# Shaping an antibody interface against an Acinetobacter ABM domain

The target was an ABM domain-containing protein from Acinetobacter. Its binding site combined hydrophobic side chains on β-strands with polar and charged residues spread over the strands, helices and loops.

Target sequence: MVKLSGQLICESEQELNIVIKCLPEHIKLTRQEQGCVSFEVKQSQNPLIWDVHEVFENRQSFENHQRRISGSVWGIKTQHIQRLYEITLD

Starting antibody Fv: VH: QVQLVQSGAEVKKPGASVKVSCKASGYNIYSSAMNWMRQAPGQGLEWMGWILPWAGRTKYADKFQGRVTFTLDTSISTAYMELSRLRSDDTAVYYCARFNKYVNALDYWGQGTLVTVSS VL: DVVMTQSPLSLPVTLGQPASISCRSSQQLDLVLGYGHLHWYLQKPGQSPQLLIYKISDRFSGVPDRFSGSGSGTDFTLKISRVEAEDVGVYYCMQNLMTPYTFGQGTKLEIK

The two are predicted to dock like this:
């Protein structure tokens, strides 16, 4: 299991609007990936902060996910939005 | 032009507290994470934690949890690290450093503050 | 905690000769593409650390092109193509993938 938890932290309403616009398709595509066990991205009490929880079956499925998102609309448009993640490998 | 200037050296007795300041210029201290590290004499670097001012969040390394507090005063562009219940193995040079999200690294460091704890 | 292990710990080098410093992590540091979590710092004598290389291989502003970083997974290398007198100091690798963020033990480079 590869578990990622943490936060996507917007610093402006412009960044927040990018997340709001792009996130629905990103969630849909991620949940369709082979090896995606769970994928949750939810806005916190602070509207600029998004809580992120991801579980993938193994390292290969997580690497495949990372490769897909790096070229995706989500990856390109959100690439400079700060991420504070912790990753656990089992 | 980014500069972090720290407060001067301090000598403390065991059981006391110390508060180190880190004054920022050349950028908006509120919009960037500030990290704190220390370096015991002749030793390597140890991360103590960070503060995210705009997000109202802090993270402390477990070994300092309950003894360290990070604060910030935006009106004077100054970050603070306070370490309580000092002991001799807290003798170190303490550094503040700015996190740059575009390079995903600590790009500018303060000059360091020597804190000596002696009985 | 992610353990960062540097080799060698002491590196005497003749001026003008190349130098190479190894850093090994106990966890893979390139799991998130585009967010390399391995960085290199130089601490010159009497100074605070300064950023040299970020995201494994990218040179920070003002760093001479004789410095280069490479590696993947758990194995990383800093190279200096021709050592100059101003390169003297202690080199640290650092990871910021997982808290607590951790540094290698340091490699003291000195001119022999």
């Amino acid at each position: 299991m590869v578990k990622l938890s943490g936060q996507l932290i917007c610093e402006s309403e412009q960044e927040l609007n990018i997340v709001i616009k792009c996130l629905p398709e990103h969630i849909k595509l991620t949940r369709q990936e082979q090896g995606c066990v769970s994928f949750e991205v939810k806005q916190s009490q602070n509207p600029l902060i998004w809580d992120v929880h991801e579980v993938f079956e193994n390292r290969q499925s997580f690497e495949n996910h990372q490769r897909r998102i790096s070229g995706s609309v989500w990856g390109i448009k959100t690439q400079h939005i700060q991420r504070l993640y912790e990753i656990t490998l089992d | 032009q980014v500069q972090l200037v720290q407060s001067g050296a301090e000598v403390k007795k065991p059981g006391a507290s110390v508060k180190v300041s880190c004054k920022a210029s050349g950028y908006n201290i509120y919009s960037s994470a500030m990290n704190w590290m220390r370096q015991a004499p002749g030793q390597g670097l140890e991360w103590m934690g960070w503060i995210l001012p705009w997000a109202g969040r802090t993270k402390y390394a477990d070994k300092f949890q309950g003894r360290v507090t990070f604060t910030l005063d935006t009106s004077i562009s100054t970050a603070y690290m306070e370490l309580s219940r000092l002991r001799s193995d807290d003798t170190a040079v303490y550094y503040c450093a700015r996190f740059n999200k575009y390079v995903n690294a600590l790009d500018y460091w303060g000059q360091g503050t020597l804190v000596t704890v002696s009985s | 905690d992610v353990v960062m292990t540097q080799s060698p710990l002491s590196l005497p080098v003749t001026l003008g000769q190349p130098a190479s410093i190894s850093c090994r992590s106990s966890q893979q540091l390139d799991l998130v593409l585009g967010y390399g979590h391995l960085h290199w710092y130089l601490q010159k004598p009497g100074q605070s650390p300064q950023l040299l290389i970020y995201k494994i291989s990218d040179r920070f502003s003002g760093v001479p092109d004789r410095f280069s970083g490479s590696g993947s997974g758990t194995d990383f290398t800093l190279k200096i193509s021709r050592v100059e007198a101003e390169d003297v100091g202690v080199y640290y690798c650092m990871q910021n993938l997982m808290t607590p963020y951790t540094f290698g033990q340091g490699t003291k480079l000195e001119i022999k």

HC and LC denote the antibody's heavy and light chains, each numbered sequentially. Each variant was made from and compared with the baseline, the best design at that point. All structures and binding effects described here were computed, not measured.

## 1. HC Leu52Glu and HC Tyr102Asn

With HC Leu52Glu and HC Tyr102Asn, the modelled interface deteriorated sharply, and the starting design remained the baseline. HC Leu52 in CDR-H2 had rested against target Ile9, and HC Tyr102 in CDR-H3 against target His80. The variant could not be placed reliably on the target. A charge beside a hydrophobic strand residue and the loss of an aromatic ring were both plausible causes.

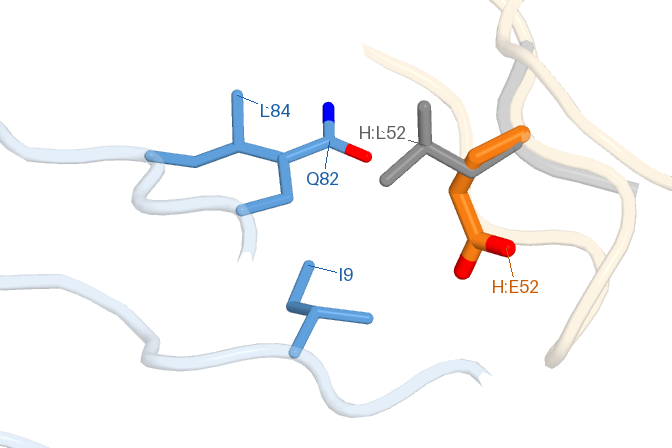
HC Leu52Glu overlaid on the baseline pose near target Ile9, Gln82 and Leu84, with the old side chain gray, the new one orange and target residues blue. The close-ups each come from a single predicted structure, whose polar contacts are dashed; some don't hold up in repeat predictions, and the text doesn't count them.

## 2. LC Val32Leu

LC Val32Leu was expected to enhance affinity and entered the baseline. In CDR-L1, valine had contacted the polar target Gln66, whereas leucine reached target Phe62 and Ile87. The extra carbon probably let the side chain meet partners better suited to its hydrophobic character. LC Thr99 also gained a backbone hydrogen bond to target Glu86.

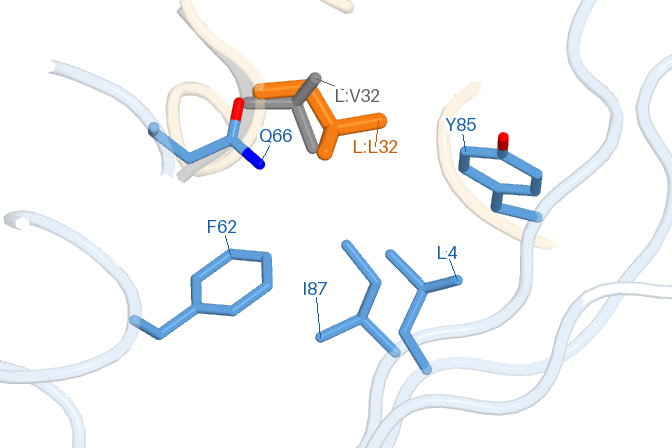
LC Val32Leu among target Leu4, Phe62, Gln66, Tyr85 and Ile87.

## 3. HC Tyr102His

HC Tyr102His was expected to reduce affinity and was not kept. Both rings lay against target His80. Elsewhere, HC Lys101 gained packing against target Glu11, while LC Thr99 lost its backbone hydrogen bond to target Glu86. The larger tyrosine may have covered its partner better, although the local contacts did not explain the difference.

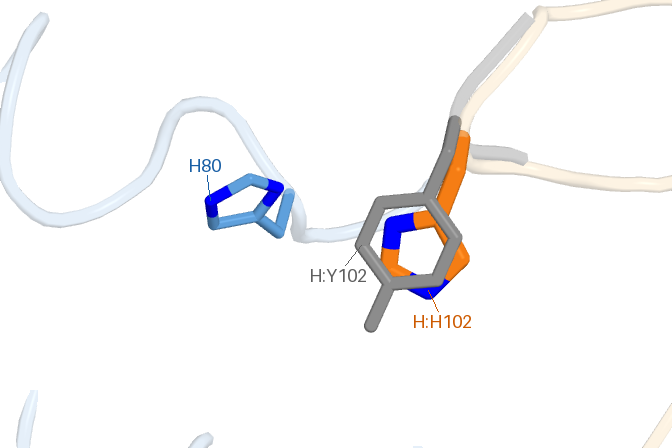
HC Tyr102His beside target His80.

## 4. HC Lys101Asn and LC Gln28Trp

Combining HC Lys101Asn with LC Gln28Trp greatly reduced predicted affinity, so the baseline stood. HC Lys101 in CDR-H3 had formed salt bridges with target Glu11 and Glu15 and a hydrogen bond to the backbone of target His80. LC Gln28 in CDR-L1 had hydrogen-bonded to target Arg59.

No dependable model of the new complex emerged. Short, neutral asparagine cannot form salt bridges, and tryptophan may have fitted a polar site poorly, but their effects could not be separated.

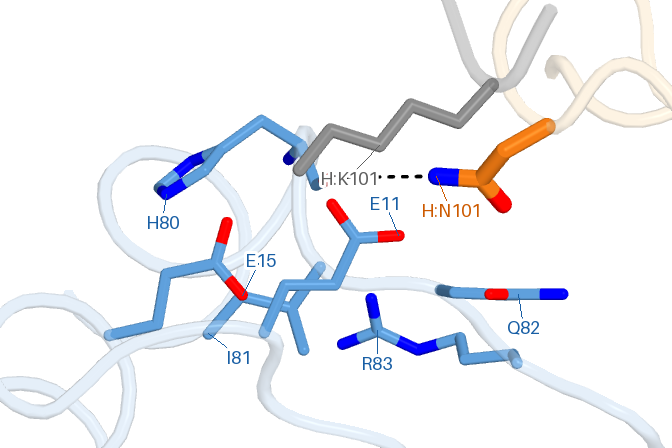
HC Lys101Asn with target Glu11, Glu15 and His80 through Arg83.

## 5. HC Phe99Gly and LC Leu32Phe

The modelled interface deteriorated greatly with HC Phe99Gly and LC Leu32Phe, and neither was retained. HC Phe99 in CDR-H3 had leaned on target Gln82, whereas glycine made no lasting contact. HC Lys101 and HC Tyr102 also lost their packing against target His80, suggesting a shifted loop.

LC Phe32 kept leucine's partners and also lay against target Leu4, Gln66 and Tyr85, but neighboring LC Leu33 lost its backbone hydrogen bond to target Gln66. Broader contact at one position thus did not ensure a better interface.

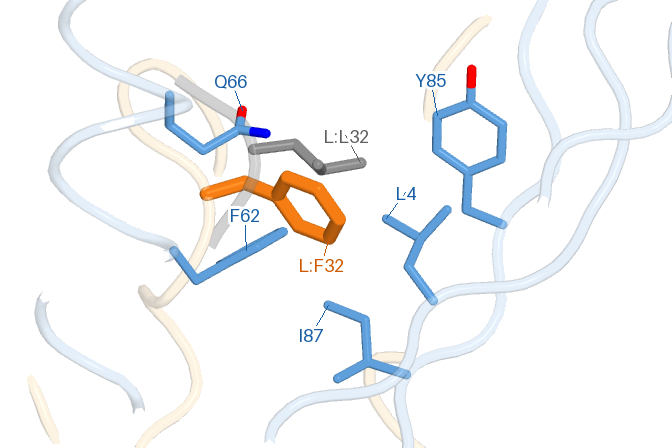
LC Leu32Phe among target Leu4, Phe62, Gln66, Tyr85 and Ile87.

## 6. HC Ala33Gly

With HC Ala33Gly, the modelled interface improved, and this variant became the baseline. The CDR-H1 alanine had only grazed target Gln82, and glycine had no consistent partner. Packing was lost between HC Ala55 and target Ile49 and between LC Leu31 and target Leu89. The contacts therefore did not explain the gain, though glycine may have eased the loop's conformation.

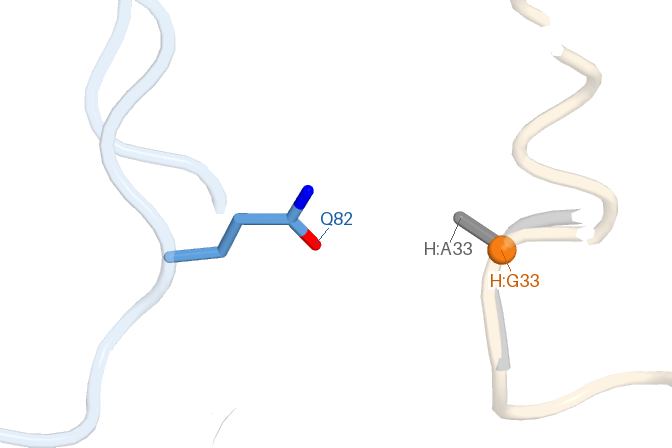
HC Ala33Gly near target Gln82.

## 7. HC Tyr102Asn and LC Tyr35Trp

HC Tyr102Asn together with LC Tyr35Trp was expected to reduce affinity severely, and the pair was dropped. LC Tyr35 in CDR-L1 had packed against target Gln79 and Arg83, hydrogen-bonding to the former's backbone and to the latter. The variant's position on the target was uncertain. Tryptophan is bulkier and lacks tyrosine's hydroxyl, while HC Asn102 offered no ring to target His80, so either mutation could have been responsible.

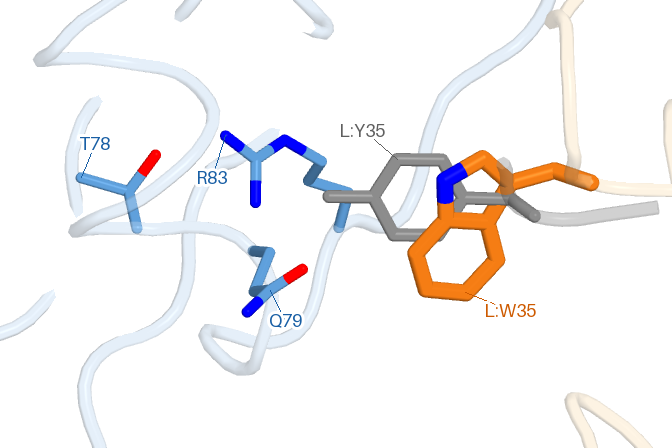
LC Tyr35Trp beside target Thr78, Gln79 and Arg83.

## 8. HC Phe99Ile

HC Phe99Ile caused a large deterioration of the modelled interface and was discarded. Isoleucine failed to maintain the contact with target Gln82. HC Trp54 also lost a hydrogen bond to the backbone of target Cys10, and LC Met98 lost contact with target Ile87. Hydrophobicity alone was apparently insufficient here, and the ring's flat shape or reach probably mattered. Its removal may also have contributed to the outcome of variant 5.

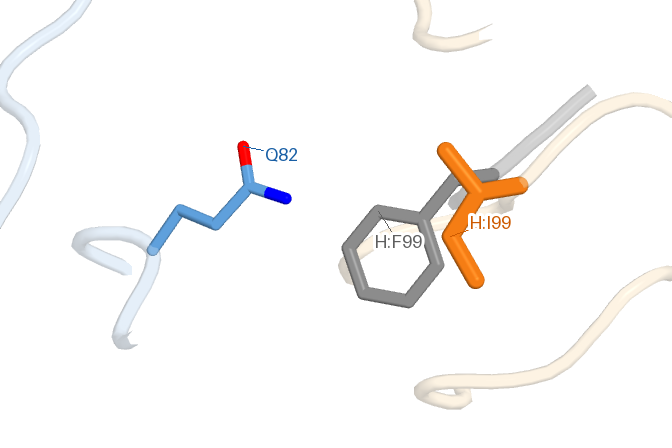
HC Phe99Ile beside target Gln82.

## 9. HC Ser31Leu and HC Trp54His

HC Ser31Leu together with HC Trp54His was expected to enhance affinity, and both joined the baseline. HC residue 31 in CDR-H1 only brushed target Glu11 before and after. In CDR-H2, histidine preserved tryptophan's packing against target Ile9 and Glu11, but not its hydrogen bond to target Cys10.

HC Ala55 now met target Ile9 and LC Leu31 regained target Leu89, while LC Leu32 lost a contact with target Tyr85. A smaller ring may have let CDR-H2 settle closer, but neither mutation could be credited alone.

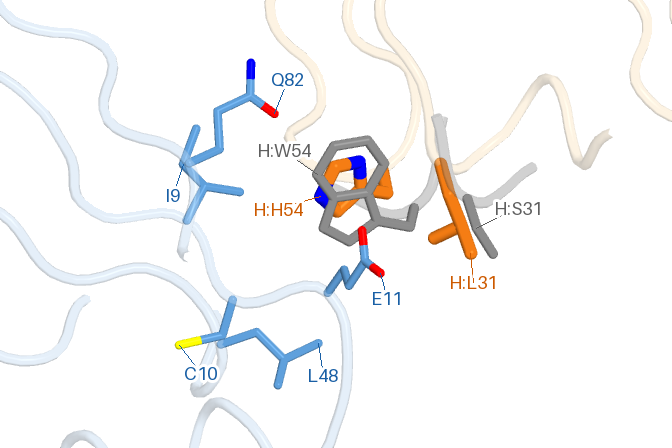
HC Trp54His and HC Ser31Leu with target Ile9, Cys10, Glu11, Leu48 and Gln82.

## 10. HC Lys59Asn

HC Lys59Asn reduced predicted affinity and was not adopted. The CDR-H2 lysine had made only marginal contact with target Glu86, and asparagine made none that persisted. Because opposite charges attract without close packing, the loss may have been electrostatic.

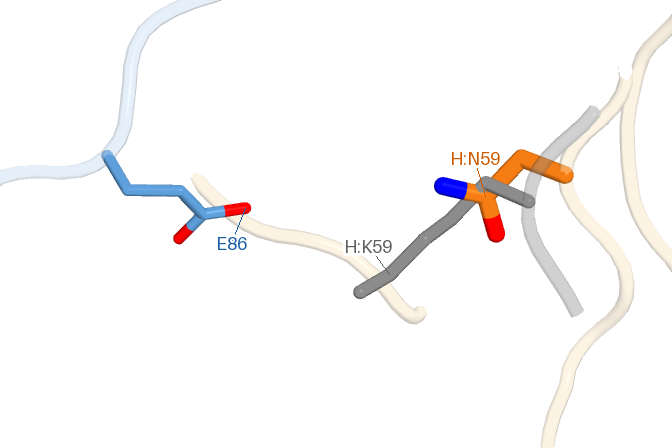
HC Lys59Asn near target Glu86.

## 11. HC His54Thr and LC Leu32Ser

With HC His54Thr and LC Leu32Ser, the modelled interface deteriorated severely, leaving the baseline in place. HC His54 had covered target Ile9 and Glu11, and LC Leu32 had engaged target Phe62 and Ile87. The variant yielded no trustworthy bound arrangement. Small, polar serine seemed a poor match for leucine's hydrophobic partners, although the HC mutation could also have contributed.

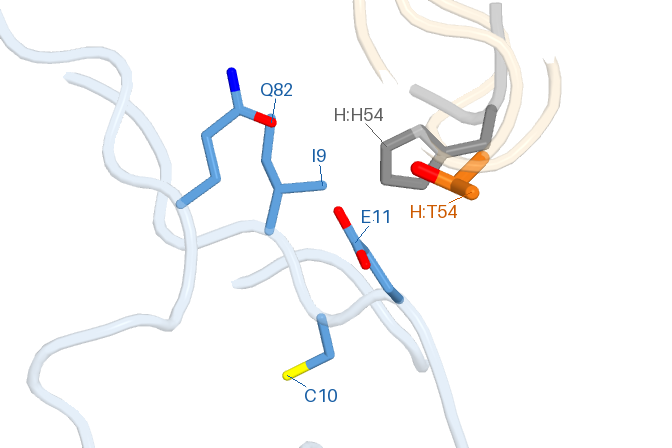
HC His54Thr with target Ile9, Cys10, Glu11 and Gln82.

## 12. HC His54Val

HC His54Val left predicted affinity essentially unchanged, and histidine stayed. Packing against target Ile9 and Glu11 gave way to glancing contacts with target Ile9, Asn46 and Ile49, so a ring appeared dispensable here. Since valine resembles threonine in shape, this hinted that LC Leu32Ser was the costlier mutation in variant 11, without proving it.

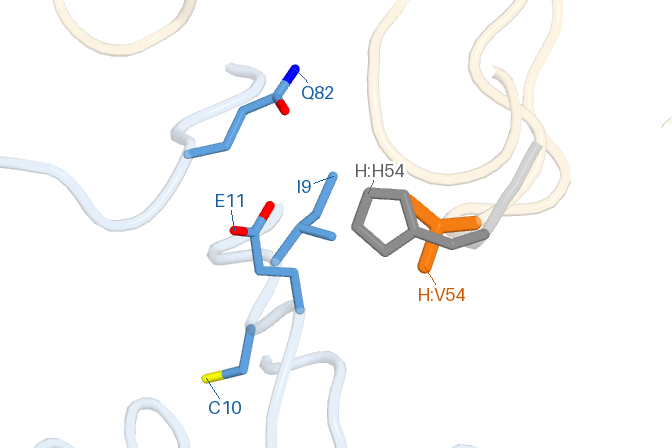
HC His54Val with target Ile9, Cys10, Glu11 and Gln82.

## 13. LC Leu33Tyr and LC Leu97Phe

The variant carrying LC Leu33Tyr and LC Leu97Phe was expected to reduce affinity and was set aside. In CDR-L1, tyrosine kept the backbone hydrogen bond to target Gln66 and the packing against target Gln66 and Ser70, but lost target Arg67. In CDR-L3, phenylalanine pressed against target Ile87, which leucine had scarcely reached.

Meanwhile, LC Tyr35 lost packing against target Gln79, and LC Thr99 its hydrogen bond to target Glu86. The added bulk may have displaced these neighbors.

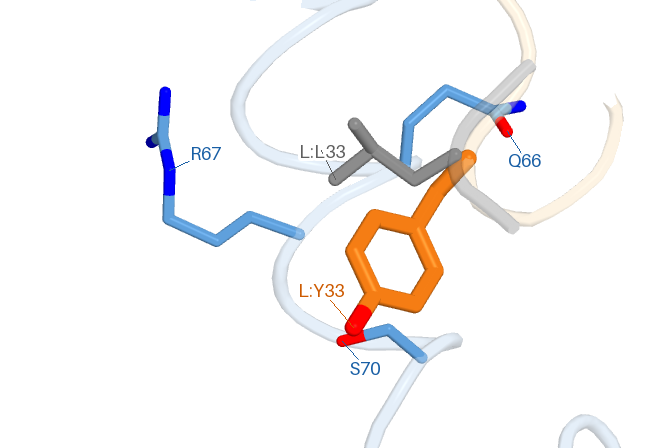
LC Leu33Tyr beside target Gln66, Arg67 and Ser70.

## 14. HC Lys101Phe and LC Tyr35Leu

HC Lys101Phe and LC Tyr35Leu sharply reduced predicted affinity, and neither was carried forward. Phenylalanine traded lysine's salt bridges and hydrogen bond for packing against target Ile9, Gln82 and Arg83. LC Leu35 sustained none of tyrosine's contacts.

The interface also rearranged: HC Phe99 left target Gln82, and HC His54 exchanged target Glu11 for Asn46 and Ile49. The new contacts apparently could not repay the polar interactions lost on both chains.

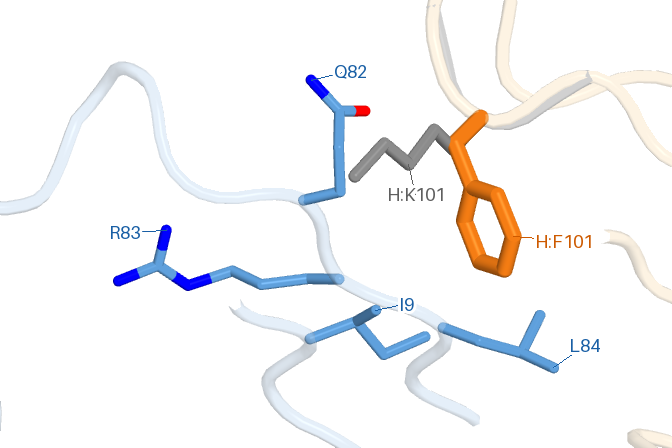
HC Lys101Phe near target Ile9, Gln82, Arg83 and Leu84, with the baseline antibody overlaid on the new pose.

## 15. LC Thr99His

With LC Thr99His, the modelled interface was about as good as before, and threonine was retained. Both CDR-L3 residues hydrogen-bonded to target Glu86, suggesting that either polar side chain could serve. HC Lys59 gained a salt bridge to the same glutamate without an evident net benefit.

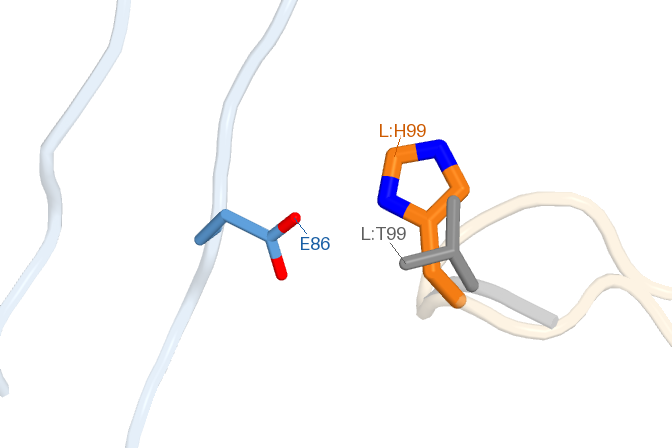
LC Thr99His beside target Glu86.

## The final design and the target's preferences

The best design was variant 9, which carried LC Val32Leu, HC Ala33Gly, HC Ser31Leu and HC Trp54His. Together they were expected to enhance affinity greatly over the start.

Final sequence: VH: QVQLVQSGAEVKKPGASVKVSCKASGYNIYLSGMNWMRQAPGQGLEWMGWILPHAGRTKYADKFQGRVTFTLDTSISTAYMELSRLRSDDTAVYYCARFNKYVNALDYWGQGTLVTVSS VL: DVVMTQSPLSLPVTLGQPASISCRSSQQLDLLLGYGHLHWYLQKPGQSPQLLIYKISDRFSGVPDRFSGSGSGTDFTLKISRVEAEDVGVYYCMQNLMTPYTFGQGTKLEIK

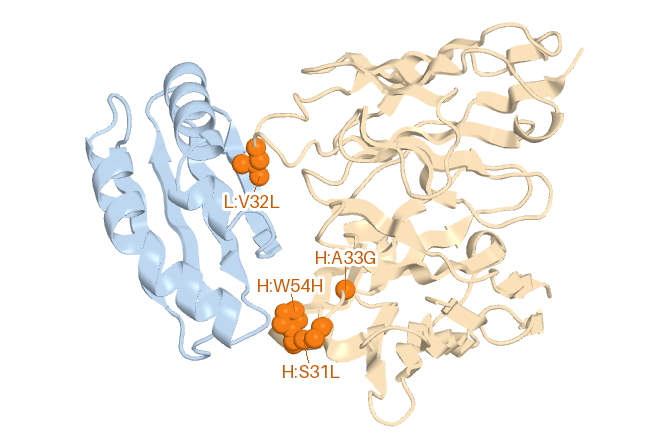
The final complex, with the target pale blue, the antibody pale orange and side chains that differ from the start as orange spheres.

Around target residues 79 to 83, the predictions favored aromatic side chains: HC Phe99 on target Gln82, HC Tyr102 on target His80, and LC Tyr35 hydrogen-bonding to target Gln79 and Arg83. They also favored positive charge, with HC Lys101 bridging target Glu11 and Glu15 and HC Lys59 near target Glu86. Leucine suited the hydrophobic patches, at LC 32 against target Phe62 and Ile87 and at HC 52 against target Ile9 and Leu84. The evidence for HC 52, HC 101 and LC 35 came only from paired mutations.

Glycine was preferred to alanine at HC 33, while HC 54 accepted histidine or valine and LC 99 accepted threonine or histidine. The predictions argued against replacing the CDR-H3 rings at HC 99 and 102, neutralizing the lysines, putting polar groups on the hydrophobic patches, or adding bulk to the LC loops at the expense of existing hydrogen bonds.